Shaping a nanobody against a prophage protein

A leucine sits beside a proline in a loop of our target, a prophage protein from Gammaproteobacteria. Together with nearby helices, that loop forms the site for a 112-residue nanobody. All structures and binding changes here are computed by a model, not measured.

Target sequence: MISTLKFNELEKRVVALELALTSMQRKGSVPEGMALLTTLATEMGLSTCKAEELARNCGVMIVRHGNGHAVHEAKFREAALIIIKGAKRKYGSKYWYHPLIGKFTMSVRPQL

Starting nanobody: EVQLVESGGGLVQAGGSLRLSCVASGIPIGRHLLAWYRQPPGNERDWVATIFYDSTGYADSVKGRFTVSRDNAKNTLYLQMNSLEPEDTATYYCWDATNNIWGQGTLVTVSS

Structure prediction before any mutation:
């Protein structure tokens, strides 16, 4: 079906595409040390609106990136864990409260 | 065993300056999420400023007038308040959000 020459050509193209994709992923999507706010919000179980409020009120670097934001990943993760650990739930409510981000909802993940 | 103690409050003329201190004992606070809150007479506690590592965040009402800082060697959180207005009259509290520990507060009164 495929000749040795055609197979070698396809292999070269696959390698070139993999290198180009890796370069785009490293350079073109998010600055080093930063992550998309939407990605981190989803991981922490927060709405994007509340994740933005968290970043701003906790002094986590937040910058515009495309139609959204990117944040300093390590600081955001640490601040978010502090807030989630310190959040309190009103009796009988699905809402949580923390003084730095007010009332919010979240998904709780079993780990860490 | 862990305590936060505010000091530096008092009576000050409008347009004046005051520096609040919050000394922590029993824990090092250098990597903690720390904040200043204030409670005006008859009102709820309002966020003022946050410091997390070298990053800071401020409420809009105090931006450009207040500066939060930390001296890790003295285990002390500071709030420098400039251009004070009567509306800044409140009891100011420091808060270690990492451990969910509040200080007892220091009263600031800004006279006209």

Numbering is sequential along each chain rather than following an antibody scheme. At the start, the nanobody's framework residues Tyr37 and Trp47 meet target Pro99, Leu100 and Asn57. Its CDR2 loop spans target Asn57 to Gly59 and the helix bearing Lys75, Glu78, Ala79 and Ile82, while CDR1 and CDR3 add hydrophobic contacts. Each design is made from, and compared with, the best design so far.

1. Q: What does Phe52→Val do in CDR2? A: It is predicted to be very harmful. Phenylalanine lies against target Glu78, Ala79 and Ile82, whereas valine yields no reliable model of the complex. The short side chain may be unable to reach the helix. Phe52 stays.

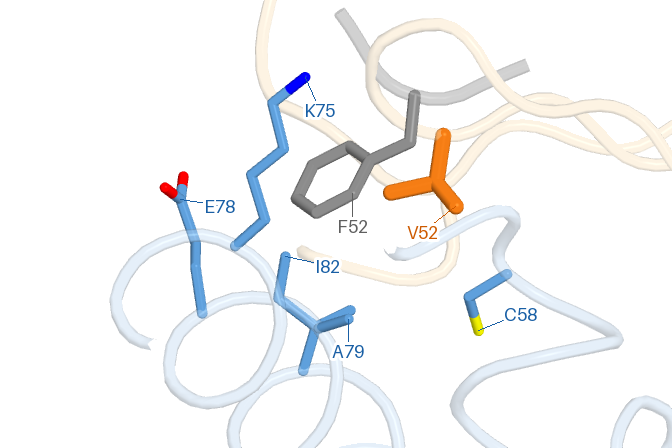
Phe52→Val near target Glu78, Ala79 and Ile82, with the old side chain gray, the new one orange and target residues blue. These views use one predicted model apiece and draw its polar contacts as dashes; only those that persist from model to model count as bonds in the text.

2. Q: How does Ala97→Val fare in CDR3? A: The modelled interface improves. Alanine only grazes target Ile82 and Leu100, while valine rests against both. Its extra methyl groups probably fill a hydrophobic gap, outweighing the contacts that binder Leu33 and Trp95 lose with Leu100, and Phe52 with Ile82. Val97 carries forward.

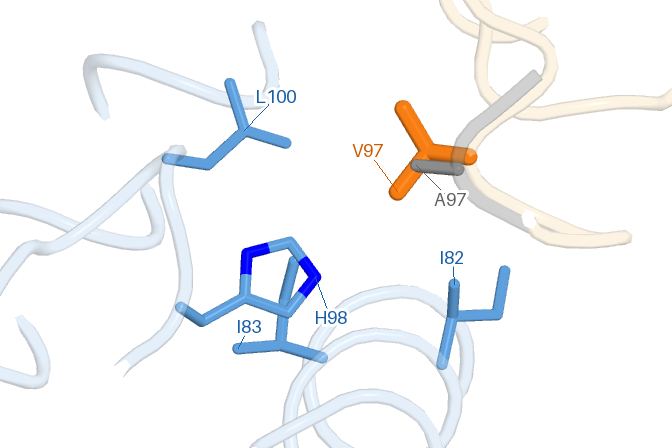
Ala97→Val beside target Ile82, Ile83, His98 and Leu100.

3. Q: What about Leu33→Trp in CDR1? A: Predicted affinity is much lower. Tryptophan keeps leucine's contacts with target Cys58 and Ile82 and adds Leu54, Ala79, Ile83 and Leu100. However, binder Tyr37 loses its hydrogen bond to the Leu100 backbone, Trp47 leaves target Asn57, and Thr50 leaves Cys58. The bulky ring seems to gain contacts at its neighbours' expense, and Leu33 remains.

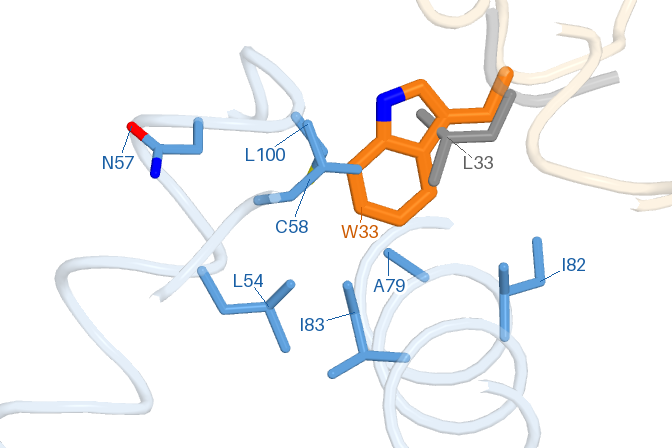
Leu33→Trp among target Leu54, Cys58, Ala79, Ile82, Ile83 and Leu100.

4. Q: What follows from Phe52→Leu? A: It is predicted to be harmless, with no clear gain. Phenylalanine now contacts target Lys75, Glu78 and Ala79; leucine merely brushes these and Cys58. Its longer reach may explain why it is tolerated where valine is not. The best design so far keeps Phe52.

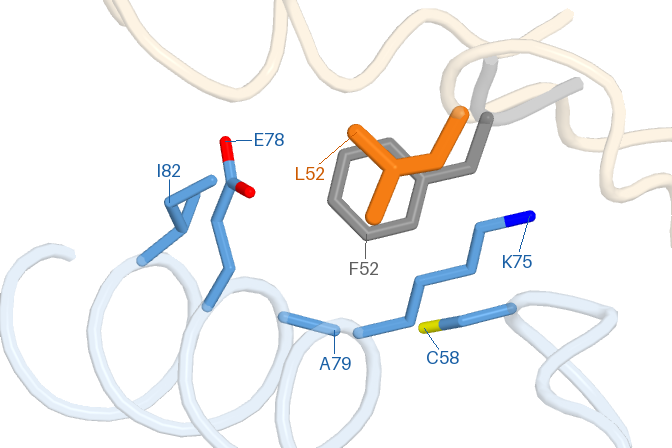
Phe52→Leu facing target Cys58, Lys75, Glu78 and Ala79.

5. Q: And Phe52→Leu together with Tyr53→Phe, both in CDR2? A: The pair underperforms in silico and is dropped. Leu52 again skims the helix. Tyr53 lies against target Lys75 and Glu78 and hydrogen-bonds to the latter, but phenylalanine retains only the Glu78 packing. Since Leu52 alone is neutral, suspicion falls on position 53.

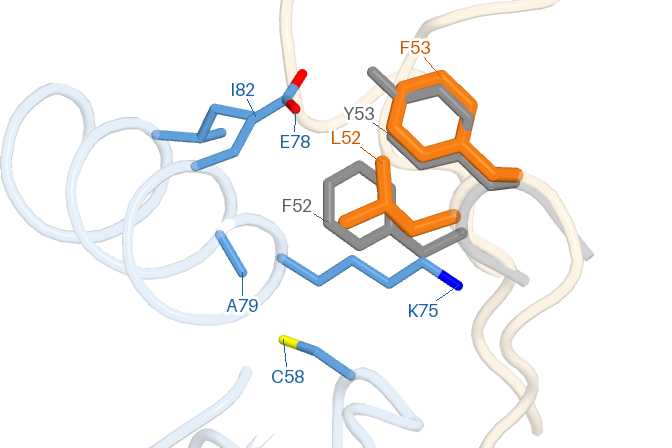
Phe52→Leu and Tyr53→Phe near target Lys75, Glu78 and Ala79.

6. Q: What does Tyr53→Met change? A: Predicted affinity is about the same, so Tyr53 stays. Methionine gives up target Glu78, hydrogen bond included, but still lies along Lys75, and binder Phe52 regains Ile82. The hydrogen bond appears dispensable when other packing compensates.

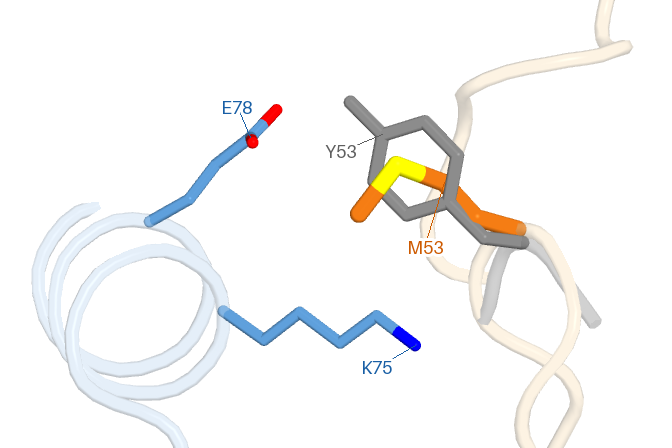
Tyr53→Met beside target Lys75 and Glu78.

7. Q: How does Tyr53→Phe do alone? A: It is predicted to impair binding and is set aside. Phenylalanine loses target Lys75 and the hydrogen bond, leaving a faint touch on Glu78. Binder Tyr37 also loses its bond to the Leu100 backbone. Both tyrosine and methionine contact Lys75, suggesting that its long hydrocarbon stem is a useful surface.

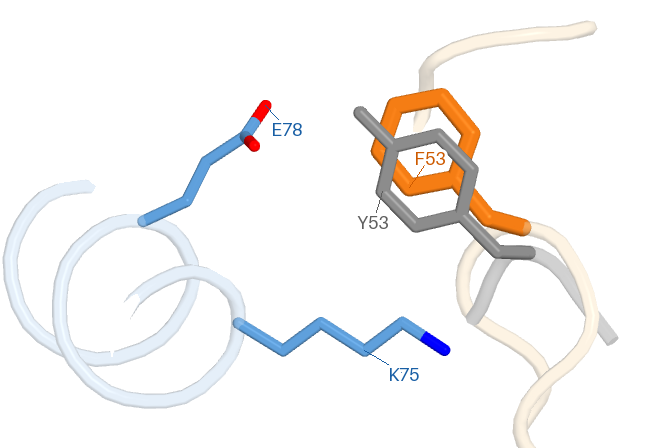
Tyr53→Phe beside target Lys75 and Glu78.

8. Q: What happens with Leu33→Phe and Phe52→Trp? A: The design underperforms badly in silico. Leu33 normally meets target Cys58 and Ile82, and Phe52 the Lys75 to Ala79 stretch, but with both enlarged the model cannot settle on a placement. Crowding is plausible, though neither substitution can be singled out. Both are discarded.

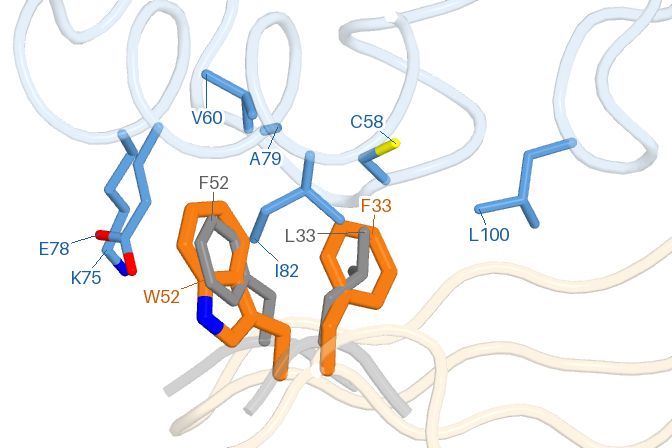
Leu33→Phe and Phe52→Trp near target Cys58, Lys75, Glu78, Ala79 and Ile82.

9. Q: What is the effect of Thr50→Asn in CDR2? A: The modelled interface deteriorates sharply. Asparagine, like threonine, hydrogen-bonds to the backbone of target Asn57 and rests against Cys58, so the contacts do not explain the drop. Thr50 is retained.

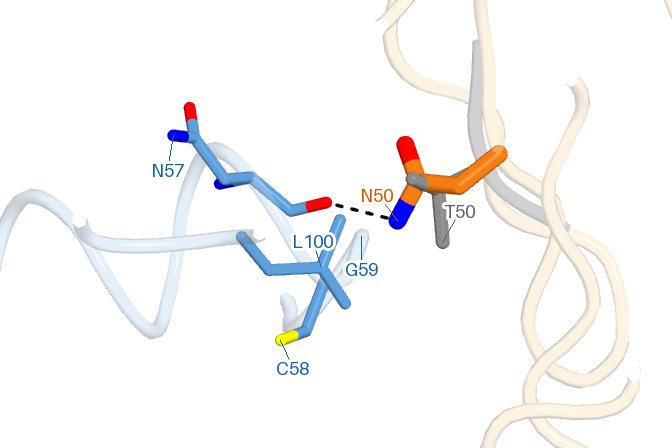
Thr50→Asn next to target Asn57, Cys58 and Gly59.

10. Q: Where does Gly57→Ser in CDR2 lead? A: It is predicted to improve binding. Glycine makes only glancing contact with target Arg56 and Gly59, while serine hydrogen-bonds to the Arg56 backbone. A small hydroxyl probably suits the exposed backbone at this helix end. Although binder Ser55 loses its hydrogen bond and packing with Gly59, Ser57 joins the best design so far.

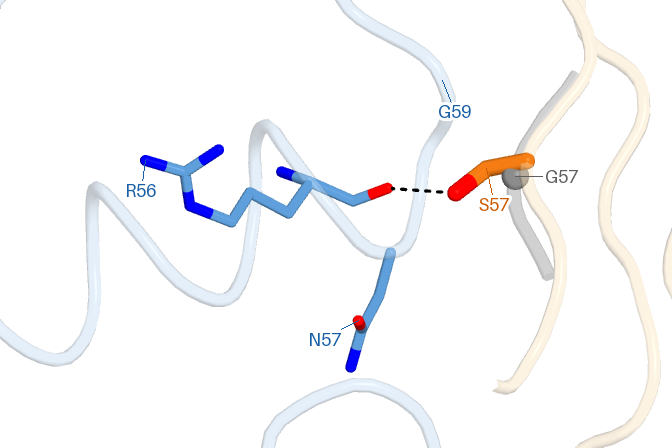
Gly57→Ser near target Arg56, Asn57 and Gly59.

11. Q: What do His32→Lys in CDR1 and Ser55→Gly in CDR2 do together? A: They outperform the best design so far in silico, and both carry forward. Neither residue at position 32 touches the target consistently. Ser55 brushes target Gly59 and Lys75, and glycine only Gly59, while binder Ser57 gains contact with target Asn57. Glycine might let the loop settle, but the credit cannot be divided.

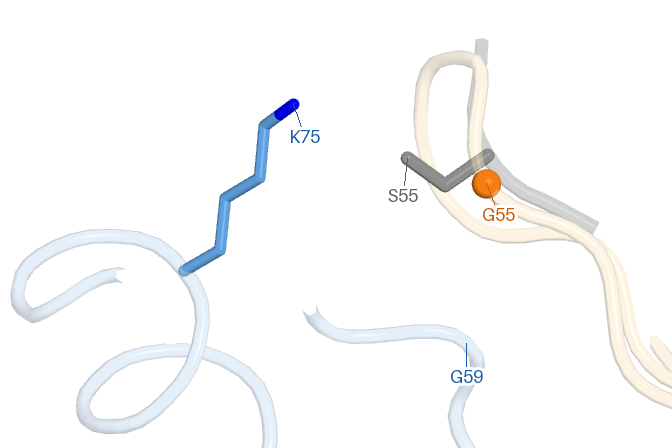
Ser55→Gly near target Gly59 and Lys75.

12. Q: How about Thr50→Leu with Gly55→Arg? A: This is predicted to be strongly harmful, and neither is kept. Leucine contacts target Cys58 and Leu100 but lacks threonine's hydrogen bond to Asn57. Arginine goes beyond glycine's light touch, bonding to the Gly59 backbone and reaching Met61. Meanwhile binder Tyr37 loses its bonds to both Pro99 and Leu100, a cost the new contacts apparently cannot repay.

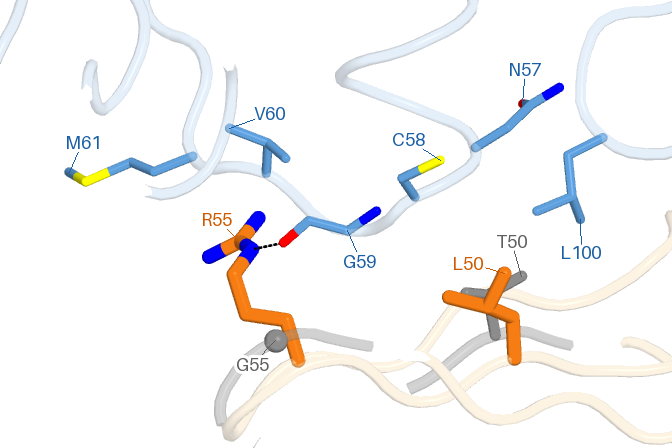
Thr50→Leu and Gly55→Arg near target Asn57, Cys58, Gly59, Met61 and Leu100.

13. Q: What comes of Val97→Ile? A: Predicted affinity is far lower. Valine touches target Ile82 and Leu100, but isoleucine keeps only Leu100, and binder Tyr37 loses its hydrogen bond and packing there. With alanine apparently too small and isoleucine too large, the space seems sized for Val97, which stays.

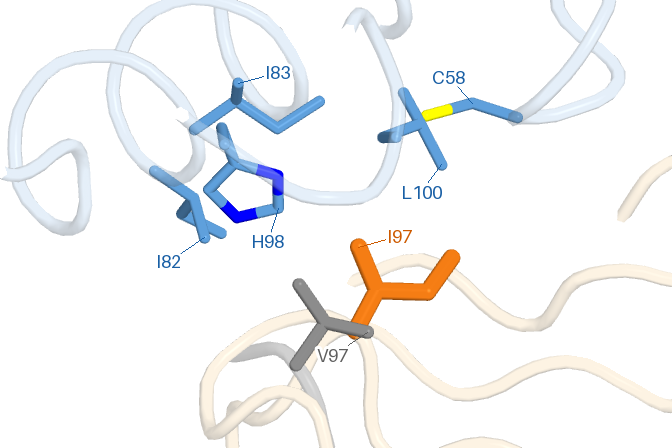
Val97→Ile beside target Ile82, Ile83 and Leu100.

14. Q: How do Tyr53→Lys and Gly55→Arg perform? A: The modelled interface deteriorates greatly, so both are dropped. Each forms a salt bridge with target Glu78, but lysine gives up tyrosine's packing, and arginine brings its positive charge close to target Lys75. Binder Leu33 and Thr50 also lose Cys58. Repulsion and lost packing may outweigh the bridges, though neither substitution is tested alone.

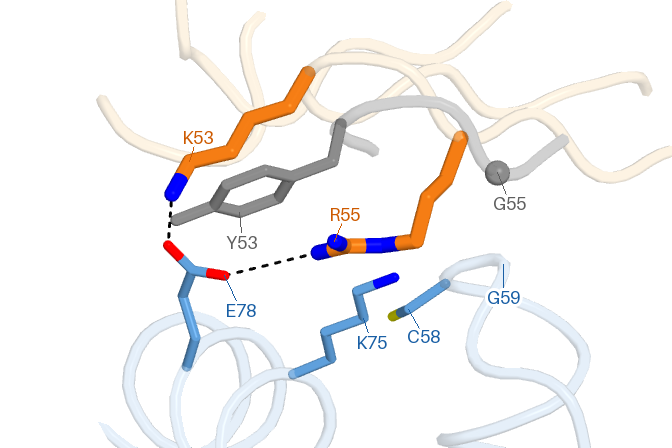
Tyr53→Lys and Gly55→Arg near target Gly59, Lys75 and Glu78.

15. Q: What does Phe52→Tyr bring? A: It is predicted to impair binding severely. Tyrosine hydrogen-bonds to the backbone of target Cys58 and Gly59 and keeps Lys75 and Glu78, but loses phenylalanine's contacts with Val60 and Ala79. Binder Tyr37 loses its bond to Leu100, and Trp47 its contact there. The hydroxyl may pull the ring from its nonpolar seat, and Phe52 remains.

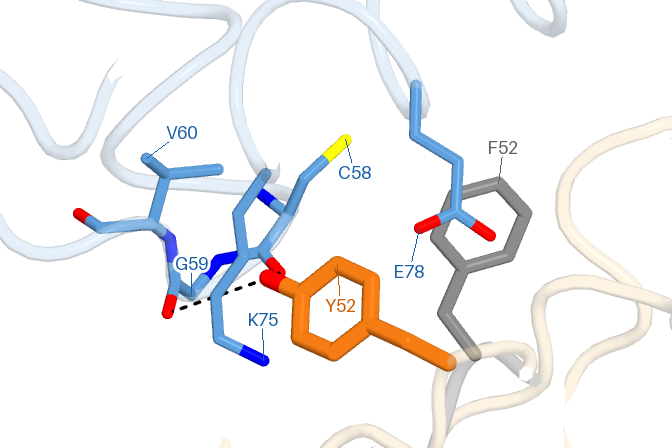
Phe52→Tyr near target Cys58, Gly59, Val60, Lys75 and Glu78, with the old binder laid onto the new pose.

16. Q: What results from Ile29→Leu in CDR1 with Ser57→Gly? A: The design underperforms by a wide margin in silico and is discarded. Position 29 makes no lasting target contact either way. Glycine loses serine's bond to target Arg56 and contact with Asn57, the nanobody shifts, and binder Tyr37 leaves Leu100. This fits serine's earlier benefit, although Leu29 may contribute.

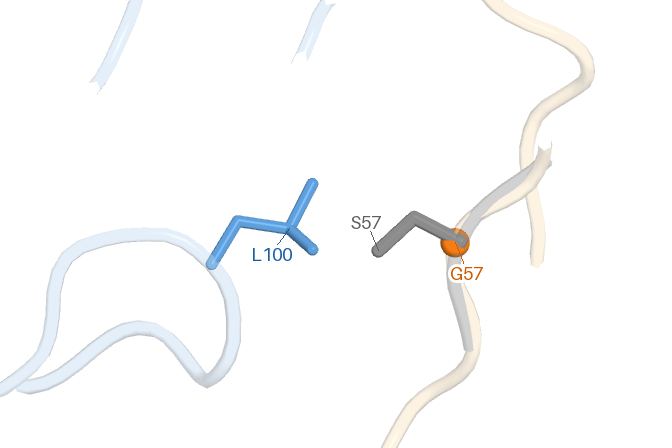
Ser57→Gly and target Leu100, with the old binder laid onto the new pose.

The overall best is design 11, carrying His32→Lys, Ser55→Gly, Gly57→Ser and Ala97→Val. Its predicted affinity is much higher than the starting nanobody's, and its interface is modelled with confidence.

Final sequence: EVQLVESGGGLVQAGGSLRLSCVASGIPIGRKLLAWYRQPPGNERDWVATIFYDGTSYADSVKGRFTVSRDNAKNTLYLQMNSLEPEDTATYYCWDVTNNIWGQGTLVTVSS

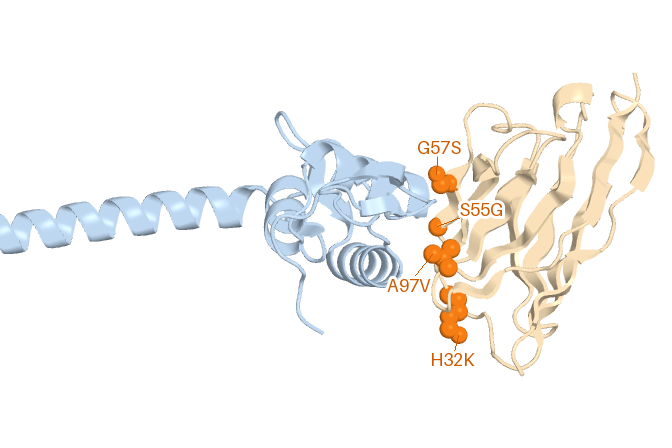
The final complex, with the target pale blue, the binder pale orange and side chains that differ from the start as orange spheres.

So what does this target want? The predictions favor closely fitted hydrophobic side chains on the binder: Leu33 against target Cys58 and Ile82, Val97 against Ile82 and Leu100, and Phe52 along the helix, where leucine is tolerated. Position 53 suits tyrosine or methionine, both of which contact target Lys75. Binder Asp54 forms a salt bridge with that lysine, and Trp47, Trp95 and Thr98 add packing, though none of these four is varied.

The predictions also favor hydroxyls that meet target backbone: binder Thr50 at Asn57, Ser57 at Arg56, and Tyr37 at Pro99 and Leu100. Tyr37 is never substituted, but every design noted as losing its bond to Leu100 underperforms. They argue against more bulk at positions 33 and 97, replacing Thr50, valine or tyrosine at 52, and phenylalanine at 53. Arginine at 55 is also suspect, though tried only in pairs. Above all, they favor additions that leave the existing fit intact.